# Substitutions in a nanobody against a Nocardioides sigma-70 region 2 protein

The target is an RNA polymerase sigma-70 region 2 domain-containing protein from unclassified Nocardioides, possibly a single domain of it.

Target sequence: MSTVDASRGAKPDADLLLCLAETAPGPDRVRLERQVVRLHKMMARDIARCYVPLGVEQGRATRLALAALLRAVRTYDHSIRLDFERYATSLIQLELSRSLQSR

Starting nanobody, numbered sequentially rather than by an antibody scheme: QVQLVESGGGLVQPGGSLRLSCAASGFTDNIAHVAWFRQAPGKEREGVSWLSILDGRTTYVDSVKDRFTISRHNANNTVYLQMNMLKPEDTAIYYCAALVISFRGGSLRPGNYWGQGTQVTVSS

Modelled complex:
């Protein structure tokens, strides 16, 4: 019986997301948002890299992915039926998909 | 692992039509995008059309707008490129590409897959 608590504590952003949900706008909230972004930066870059062969310039793909990640951090709400990583991935993909329209 | 097979290429007269197919097999969960690219003799490979699986959005390069249509048939994991009003300038090898996103245990594993291409020749 691996405990439910151990499984819940395995996500590195879980405590940060809970803390963020309770933090009013201001410098402390900005700091928490940056920490969550940092934890998921590699994910966003890996997604962005896959859009480069589809026609998005590398620097632009990275910039759009990181901007979408920050939006995901700011809009994530525990009533959303996806975990944060899946939610963020969907926003990043939608933003990068829009960049293909300018082709 | 994902494999892509294009079919439907051939020789056609100007003004004619062809429909290209891109059949995906293997682990096809989380295909995020499918795209068609082409490479004409002496030119760099260029994107032709893109389909986002997430929201169904389609995009086309200007030179093929209103002539080409990308579509998906969910029942058989096949994406099509309907090419109408073909011109000699459309002569190229056409490639299907797919972006696959798989997500497992907190690890994101995106990958790009390409078919081997199908020749389209529009002779005047």
């Amino acid at each position: 019986m691996s405990t439910v608590d151990a499984s819940r504590g395995a996500k590195p952003d879980a405590d940060l997301l809970l803390c963020l949900a309770e933090t009013a706008p201001g410098p402390d909230r900005v700091r928490l948002e940056r920490q969550v972004v940092r934890l998921h930066k590699m994910m966003a870059r890996d997604i962005a890299r896959c859009y480069v062969p589809l026609g998005v310039e590398q620097g632009r793909a990275t910039r759009l992915a990181l901007a979408a990640l920050l939006r995901a951090v700011r809009t994530y709400d525990h009533s959303i039926r996806l975990d944060f990583e899946r939610y963020a991935t969907s926003l990043i993909q939608l933003e990068l998909s829009r960049s293909l329209q300018s082709r | 692992q994902v494999q892509l097979v294009e079919s439907g290429g051939g020789l056609v007269q100007p003004g004619g039509s062809l429909r290209l197919s891109c059949a995906a097999s293997g682990f096809t969960d989380n295909i995020a995008h499918v795209a068609w690219f082409r490479q004409a003799p002496g030119k760099e490979r260029e994107g032709v059309s893109w389909l986002s699986i997430l929201d169904g959005r389609t995009t086309y390069v200007d030179s093929v707008k209103d002539r080409f249509t990308i579509s998906r048939h969910n029942a058989n994991n096949t994406v099509y490129l309907q090419m109408n009003m073909l011109k000699p300038e459309d002569t190229a090898i056409y490639y299907c590409a797919a972006l696959v996103i798989s997500f497992r245990g907190g690890s994101l594993r995106p990958g790009n897959y390409w078919g081997q291409g199908t020749q389209v020749t529009v002779s005047s």

Every structure and binding outcome described here is a computational prediction, not a measurement.

## Candidate 1: Ser52Asn

Ser52Asn, in CDR2, decreases predicted affinity relative to the parent, here the starting nanobody. The serine only grazes target Ser97, and the candidate has no reliably modelled pose. So marginal a contact does not explain the decrease, and the parent is kept.

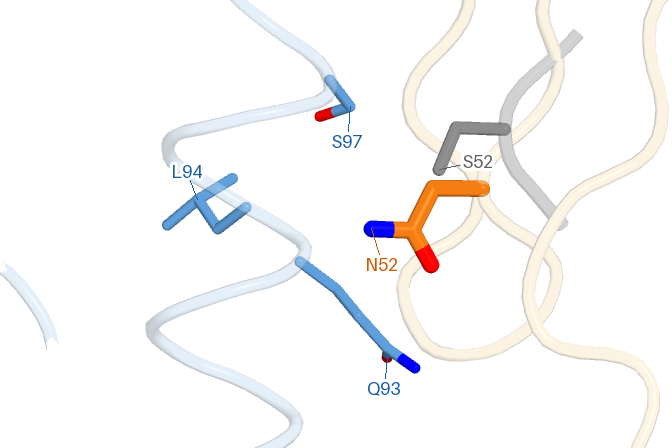
Ser52Asn near target Gln93, Leu94 and Ser97, with the old side chain in gray, the new one in orange and target residues in blue. These views use one predicted model apiece and draw its polar contacts as dashes; the text goes by what most predictions agree on, which may be fewer bonds.

## Candidate 2: Thr59His, Ala97Trp, Asn112Met

Predicted affinity decreases with Thr59His in CDR2 and Ala97Trp and Asn112Met in CDR3. In the parent, Thr59 rests against target Gln101, Ala97 brushes target Leu54, and Asn112 hydrogen-bonds to the backbone of target Cys50. Tryptophan may be too large for the alanine's place, but the candidate's pose is uncertain and the three effects cannot be separated.

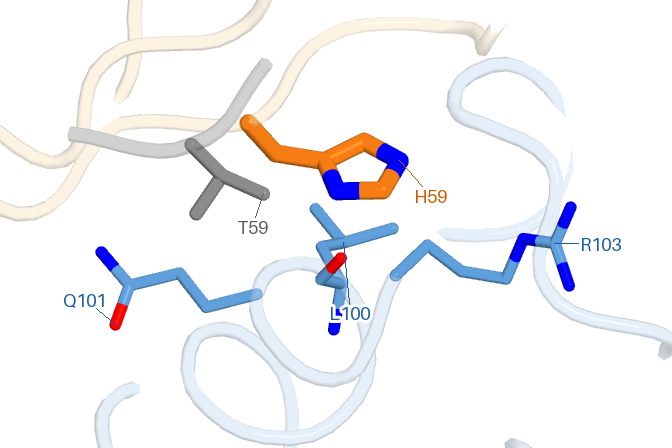
Thr59His with target Leu100, Gln101 and Arg103.

## Candidate 3: Ile101Leu

The CDR3 substitution Ile101Leu also decreases predicted affinity. Ile101 makes a hydrophobic contact with target Ile47. Leucine has the same size and nonpolar character, differing only in where it branches, yet no dependable pose emerges. The contacts offer no explanation.

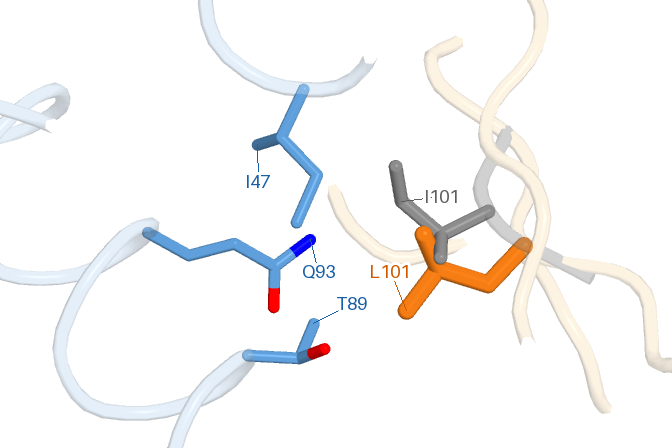
Ile101Leu with target Ile47, Thr89 and Gln93.

## Candidate 4: Thr59Gln, Leu99Asp, Gly106Ile

Combining Thr59Gln with the CDR3 substitutions Leu99Asp and Gly106Ile decreases predicted affinity. In the parent, Thr59 meets target Gln101, Gly106 skims target Glu85, and Leu99 lies against target Cys50, Tyr51 and Leu54. Placing a charge on that largely nonpolar patch is a plausible cause, although it is not tested alone and the pose is unresolved.

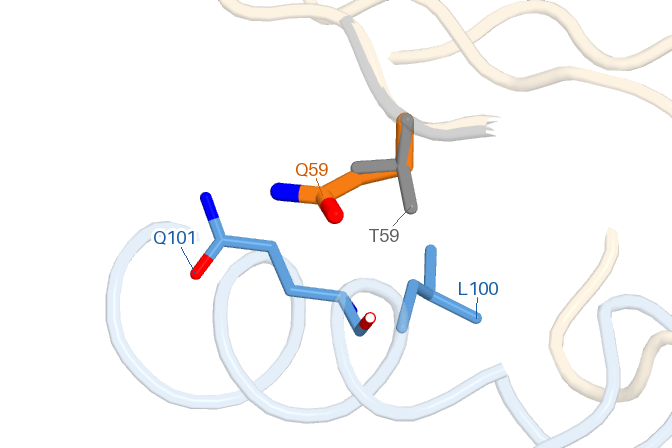
Thr59Gln, overlaid on the parent's pose, with target Leu100 and Gln101.

## Candidate 5: Asn112Thr

With Asn112Thr, predicted affinity increases greatly. Threonine preserves the hydrogen bond to the backbone of target Cys50, while its packing moves from Cys50 to target Pro53. Elsewhere, binder Trp114 also reaches Pro53, and binder Ile101 gains target Gln93.

Threonine carries both a hydroxyl and a methyl group, which may suit a site where a backbone polar group adjoins a nonpolar proline ring. This candidate becomes the parent.

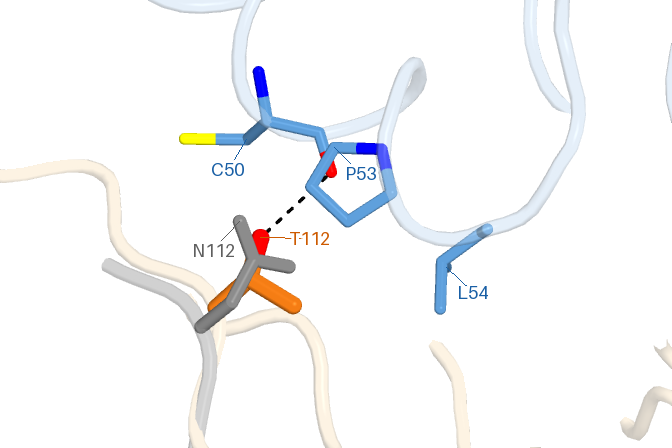
Asn112Thr with target Cys50, Pro53 and Leu54.

## Candidate 6: His33Ile, Arg57Gln, Phe103Ser, Leu108Pro

A large decrease in predicted affinity follows His33Ile (CDR1), Arg57Gln (CDR2), Phe103Ser and Leu108Pro (both CDR3). In the parent, His33 hydrogen-bonds to target Tyr51, and Arg57 to target Gln101. Phe103 covers target Glu85, Arg86 and Thr89, while Leu108 meets target Met43 and Ile47. The candidate cannot be placed with confidence. Shrinking two hydrophobic CDR3 side chains may contribute, but no substitution is isolated.

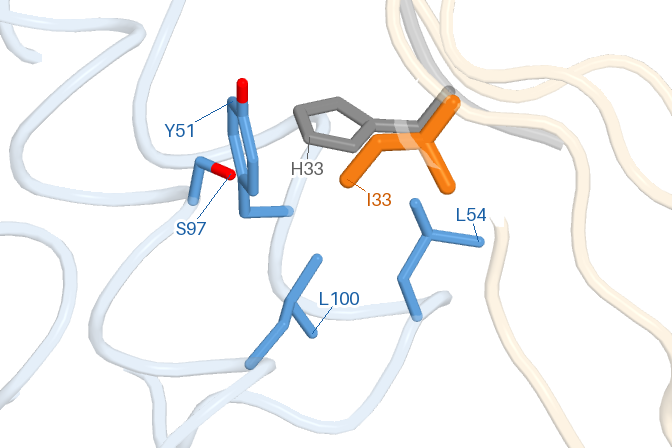
His33Ile, overlaid on the parent's pose, with target Tyr51, Leu54, Ser97 and Leu100.

## Candidate 7: Ile101Asp

Ile101Asp decreases predicted affinity sharply. The isoleucine sits against target Ile47 and Gln93, whereas the aspartate variant has no reliable pose. A carboxylate here would probably shed water without finding a compensating positive charge, which suggests that the site needs a nonpolar side chain.

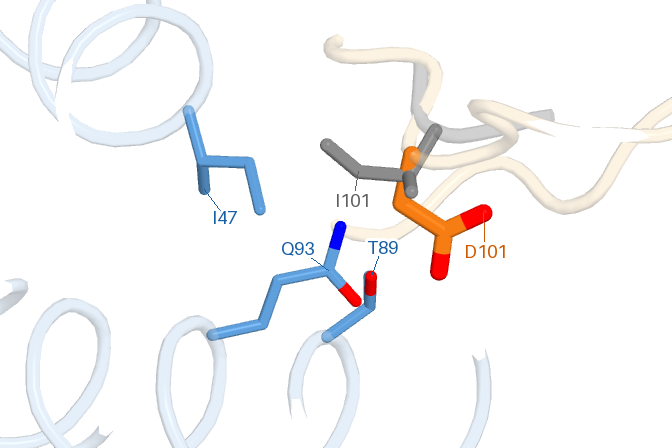
Ile101Asp with target Ile47, Thr89 and Gln93.

## Candidate 8: Ala35Arg, Arg57Trp, Leu99Ser

Predicted affinity decreases steeply with Ala35Arg, in CDR1, together with Arg57Trp and Leu99Ser. The parent's Ala35 lightly touches target Leu54, Arg57 hydrogen-bonds to target Gln101, and Leu99 covers target Cys50, Tyr51 and Leu54. The candidate's pose is uncertain. It brings a long charged side chain toward the nonpolar patch and withdraws a leucine from it, and either could be costly.

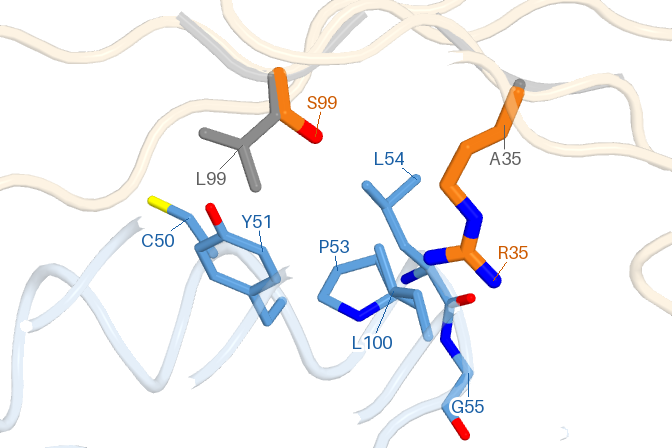
Leu99Ser and Ala35Arg, overlaid on the parent's pose, with target Cys50, Tyr51, Pro53 and Leu54.

## Candidate 9: Thr59Ala, Leu99Ile, Ile101Gly

Together, Thr59Ala, Leu99Ile and Ile101Gly produce a large decrease in predicted affinity. The nanobody adopts a different pose. Residue 99 leaves target Cys50, Tyr51 and Leu54 for Glu22 and Thr23, and residue 59 leaves target Gln101 to graze Leu16. Gly101 makes no stable contact, so losing the isoleucine's grip on target Ile47 and Gln93 may be part of why the original site is abandoned.

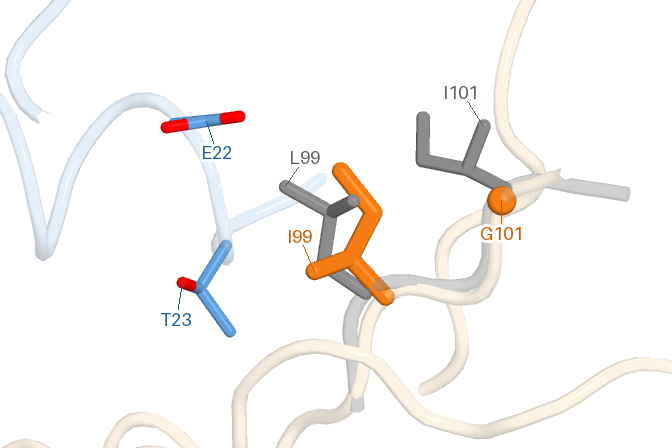
Leu99Ile and Ile101Gly with target Glu22 and Thr23, the parent overlaid on the candidate's pose.

## Candidate 10: Thr112Tyr

Thr112Tyr decreases predicted affinity. Tyrosine still hydrogen-bonds to the backbone of target Cys50, but it lies against Cys50 instead of Pro53, and the pose shifts. Binder Trp50 trades its hydrogen bond to the backbone of target Leu54 for packing on that residue. Binder Leu99 loses target Leu54, and binder His33 loses target Ser97.

New contacts, from binder Phe37 to target Pro53 and from binder Leu54 to target Ser90, apparently do not compensate. The Cys50 hydrogen bond alone seems insufficient to explain what makes threonine favorable.

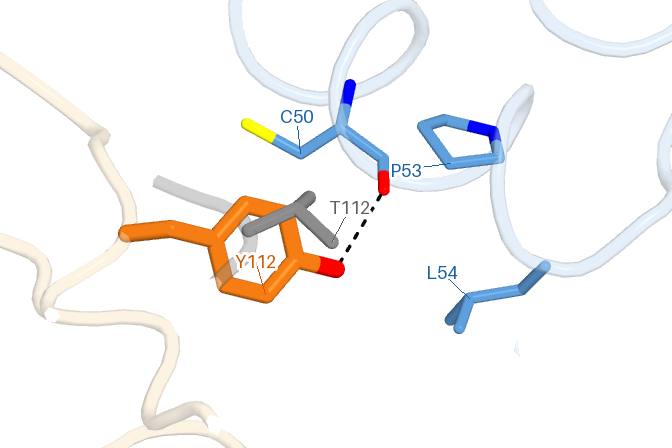
Thr112Tyr with target Cys50, Pro53 and Leu54.

## Candidate 11: Ala32Leu, Ile101Phe, Phe103Gln

For Ala32Leu, in CDR1, with Ile101Phe and Phe103Gln, predicted affinity decreases greatly. Leu32 presses more closely on target Gln93 than alanine does, and Phe101 retains target Ile47 and Gln93. Gln103 gives up target Glu85 but keeps Arg86 and hydrogen-bonds to Thr89. Binder His33 gains a hydrogen bond to target Ser97.

However, binder Leu108 loses target Met43 and Ile47, and binder Trp50 loses target Leu100. The new hydrogen bonds may be a poor exchange for this hydrophobic packing.

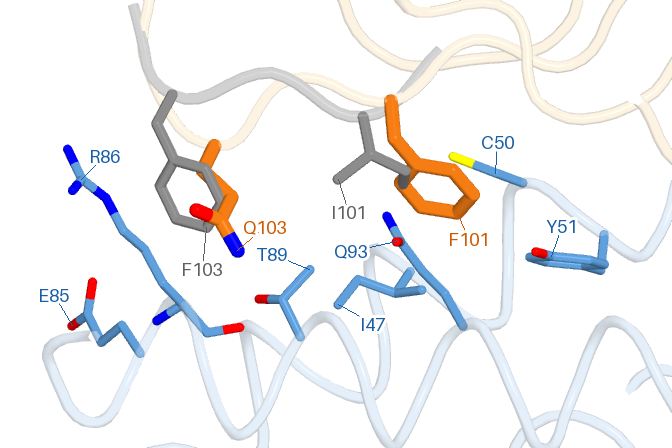
Phe103Gln and Ile101Phe with target Ile47, Glu85, Arg86, Thr89 and Gln93.

## Candidate 12: His33Ile, Trp50Tyr, Leu99Tyr, Thr112Ile

The set His33Ile, Trp50Tyr (CDR2), Leu99Tyr and Thr112Ile decreases predicted affinity by a wide margin. It replaces His33, Trp50 and Thr112, which hydrogen-bond to target Tyr51 and the backbones of target Leu54 and Cys50, respectively. It also enlarges residue 99, which faces the same helix. With no trustworthy pose, lost hydrogen bonds and crowding cannot be told apart.

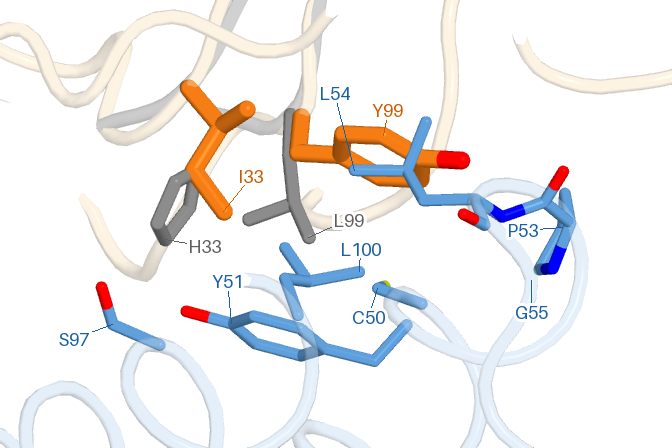
His33Ile and Leu99Tyr, overlaid on the parent's pose, with target Cys50, Tyr51, Leu54, Ser97 and Leu100.

## Candidate 13: Ala32Asn, His33Ile, Arg109Ile

Predicted affinity increases with Ala32Asn, His33Ile and the CDR3 substitution Arg109Ile. Asn32 turns a glancing contact with target Gln93 into packing and a hydrogen bond. Ile33 forgoes the hydrogen bond to target Tyr51 but still lies against Tyr51, Ser97 and Leu100, and it adds target Leu54. Residue 109 has no stable contact in either form. Binder Leu54 gains target Leu94 and binder Leu108 gains target Thr89, while binder Thr112 loses target Pro53.

An amide beside a glutamine and an aliphatic group among leucines are both sensible matches, though neither can take sole credit. His33Ile, also present in candidates 6 and 12, is evidently tolerable in this combination. All three substitutions pass into the new parent.

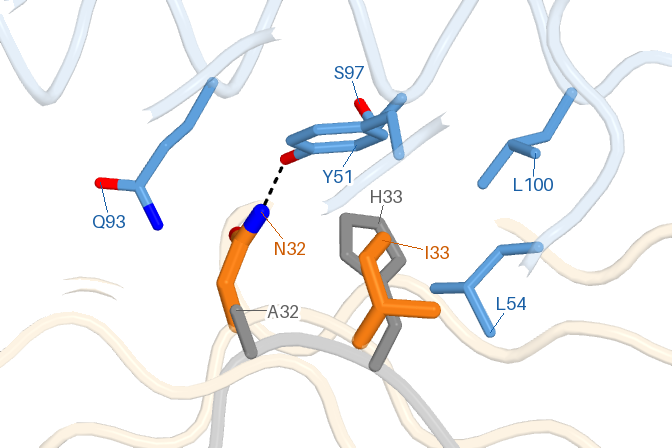
His33Ile and Ala32Asn with target Tyr51, Leu54, Gln93, Ser97 and Leu100.

## Candidate 14: Trp50Ile, Arg57His, Phe103Tyr

Trp50Ile, Arg57His and Phe103Tyr together decrease predicted affinity markedly. In this parent, Trp50 hydrogen-bonds to the backbone of target Leu54 and contacts target Leu100, Arg57 lies beside the like-charged target Arg98, and Phe103 rests on target Arg86 and Thr89. The candidate's pose is unresolved. Isoleucine cannot supply the indole's hydrogen bond, a loss that may outweigh any relief of charge repulsion at position 57.

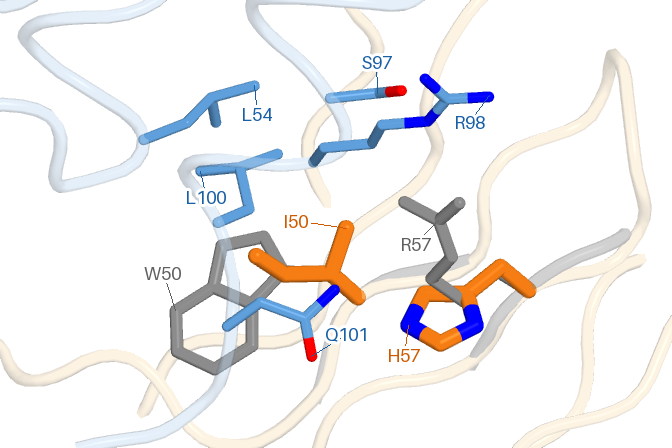
Trp50Ile and Arg57His, overlaid on the parent's pose, with target Leu54, Arg98, Leu100 and Gln101.

## Candidate 15: Ser52Asn, Ser102Gly, Pro110Val

Adding Ser52Asn and the CDR3 substitutions Ser102Gly and Pro110Val increases predicted affinity. Asn52 grazes target Gln101 as well as Ser97, and residue 102 has no stable contact before or after. Val110 keeps target Asp46 and Cys50 but not Ile47. Binder Ile101 gains target Tyr51, while binder Asn32, Ile33 and Leu54 lose packing on target Gln93, Leu100 and Leu94, respectively.

These contacts do not explain the increase. Introducing glycine and removing proline may let CDR3 settle differently. All three substitutions are carried forward, including Ser52Asn, which was unfavorable alone in the starting nanobody.

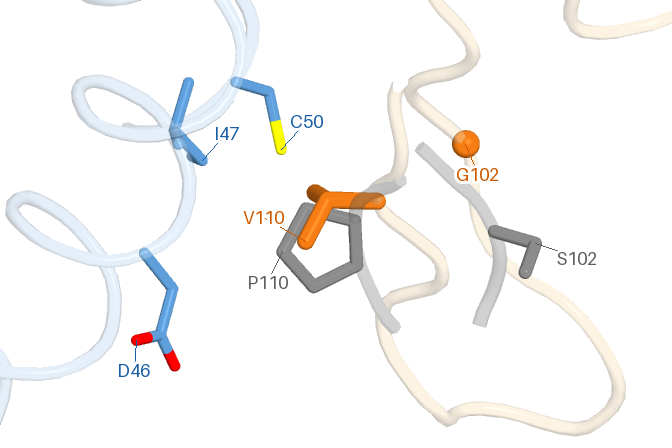
Pro110Val and Ser102Gly with target Asp46, Ile47 and Cys50.

## Candidate 16: Asn52Trp, Arg57Lys, Ile101Leu, Thr112Phe

Predicted affinity increases with Asn52Trp, Arg57Lys, Ile101Leu and Thr112Phe. Where asparagine makes only slight contact, Trp52 hydrogen-bonds to target Ser97 and spreads across Ser97, Leu100 and Gln101. Lys57 preserves the contact with target Gln101. Leu101 keeps target Gln93 and exchanges Tyr51 for Ile47 and Thr89. Phe112 loses the backbone hydrogen bond to target Cys50 but covers Cys50, Pro53 and Leu54. Binder Trp50 loses target Leu100, and binder Leu108 loses target Met43.

The broader aromatic packing plausibly helps, although no substitution is isolated. Candidates 3 and 10 suggest that leucine at 101 and a ring at 112 depend on their surroundings. This candidate becomes the parent.

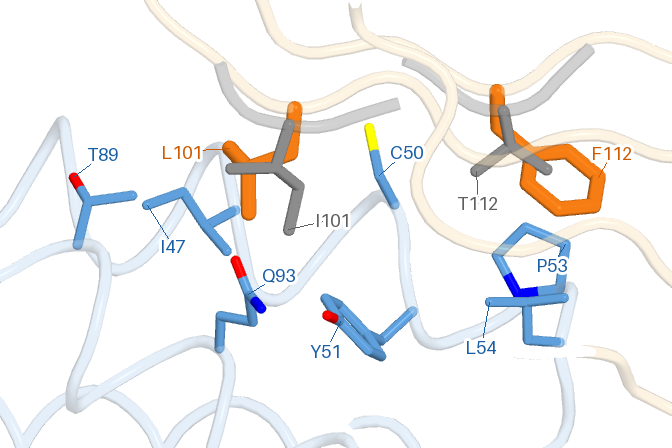
Ile101Leu and Thr112Phe with target Ile47, Cys50, Pro53, Leu54, Thr89 and Gln93.

## Candidate 17: Ile33Val

Ile33Val leaves predicted affinity essentially unchanged. The shorter valine keeps target Leu54 but no longer reaches target Tyr51, suggesting that the latter contact matters little at this position. The parent is retained.

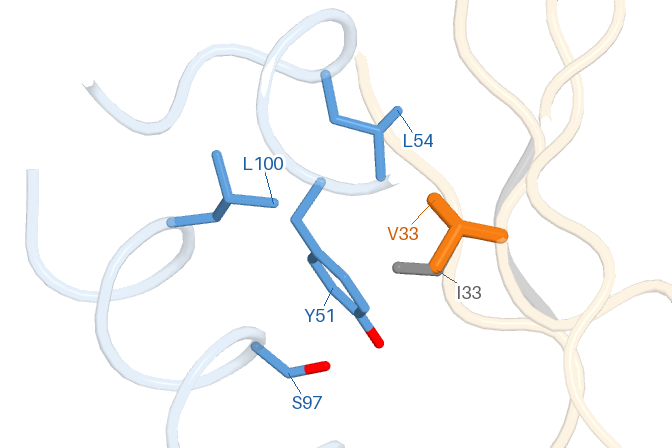
Ile33Val with target Tyr51, Leu54, Ser97 and Leu100.

## Final design

Candidate 16 is the best design, with a confidently modelled interface and a large increase in predicted affinity over the start. It carries Ala32Asn, His33Ile, Ser52Trp, Arg57Lys, Ile101Leu, Ser102Gly, Arg109Ile, Pro110Val and Asn112Phe.

Final sequence: QVQLVESGGGLVQPGGSLRLSCAASGFTDNINIVAWFRQAPGKEREGVSWLWILDGKTTYVDSVKDRFTISRHNANNTVYLQMNMLKPEDTAIYYCAALVLGFRGGSLIVGFYWGQGTQVTVSS

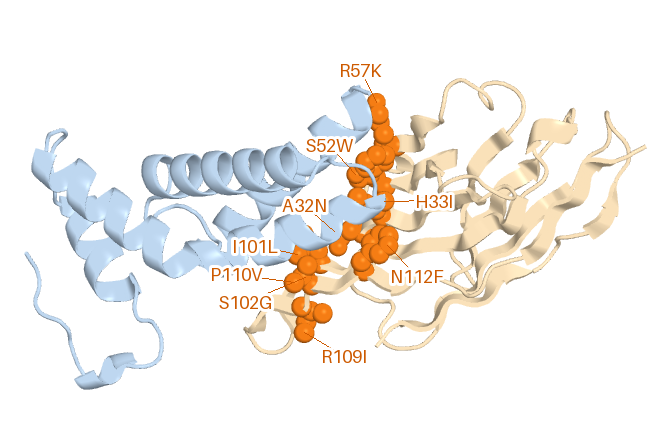
The final complex, with the target in pale blue, the binder in pale orange and side chains that differ from the start as orange spheres.

## What the target wants from a binder

The predictions favor nonpolar coverage of the target's helical surface at Ile47, Cys50, Tyr51, Pro53 and Leu54. Binder Leu99 sits at its center, flanked by aliphatic residues at 33, 101, 108 and 110, Phe112 and framework Phe37. Isoleucine and valine serve about equally at 33. At 112, threonine gives the only increase traceable to one substitution, while phenylalanine is supported only in combination.

Along the target's helix from Glu85 to Gln101, the models favor Phe103 over Glu85, Arg86 and Thr89, and Trp52 over Ser97, Leu100 and Gln101, with Lys57 and Thr59 beside Gln101. Binder Trp50 hydrogen-bonds to the backbone of target Leu54 in the start and the final design alike.

The predictions argue most directly against aspartate at binder position 101 and, in the parent tested, tyrosine at 112. Every candidate that replaces Trp50, Thr59, Leu99 or Phe103 also has lower predicted affinity, though always alongside other substitutions. Overall, the models favor keeping these residues and preserving hydrophobic packing rather than trading it for extra hydrogen bonds.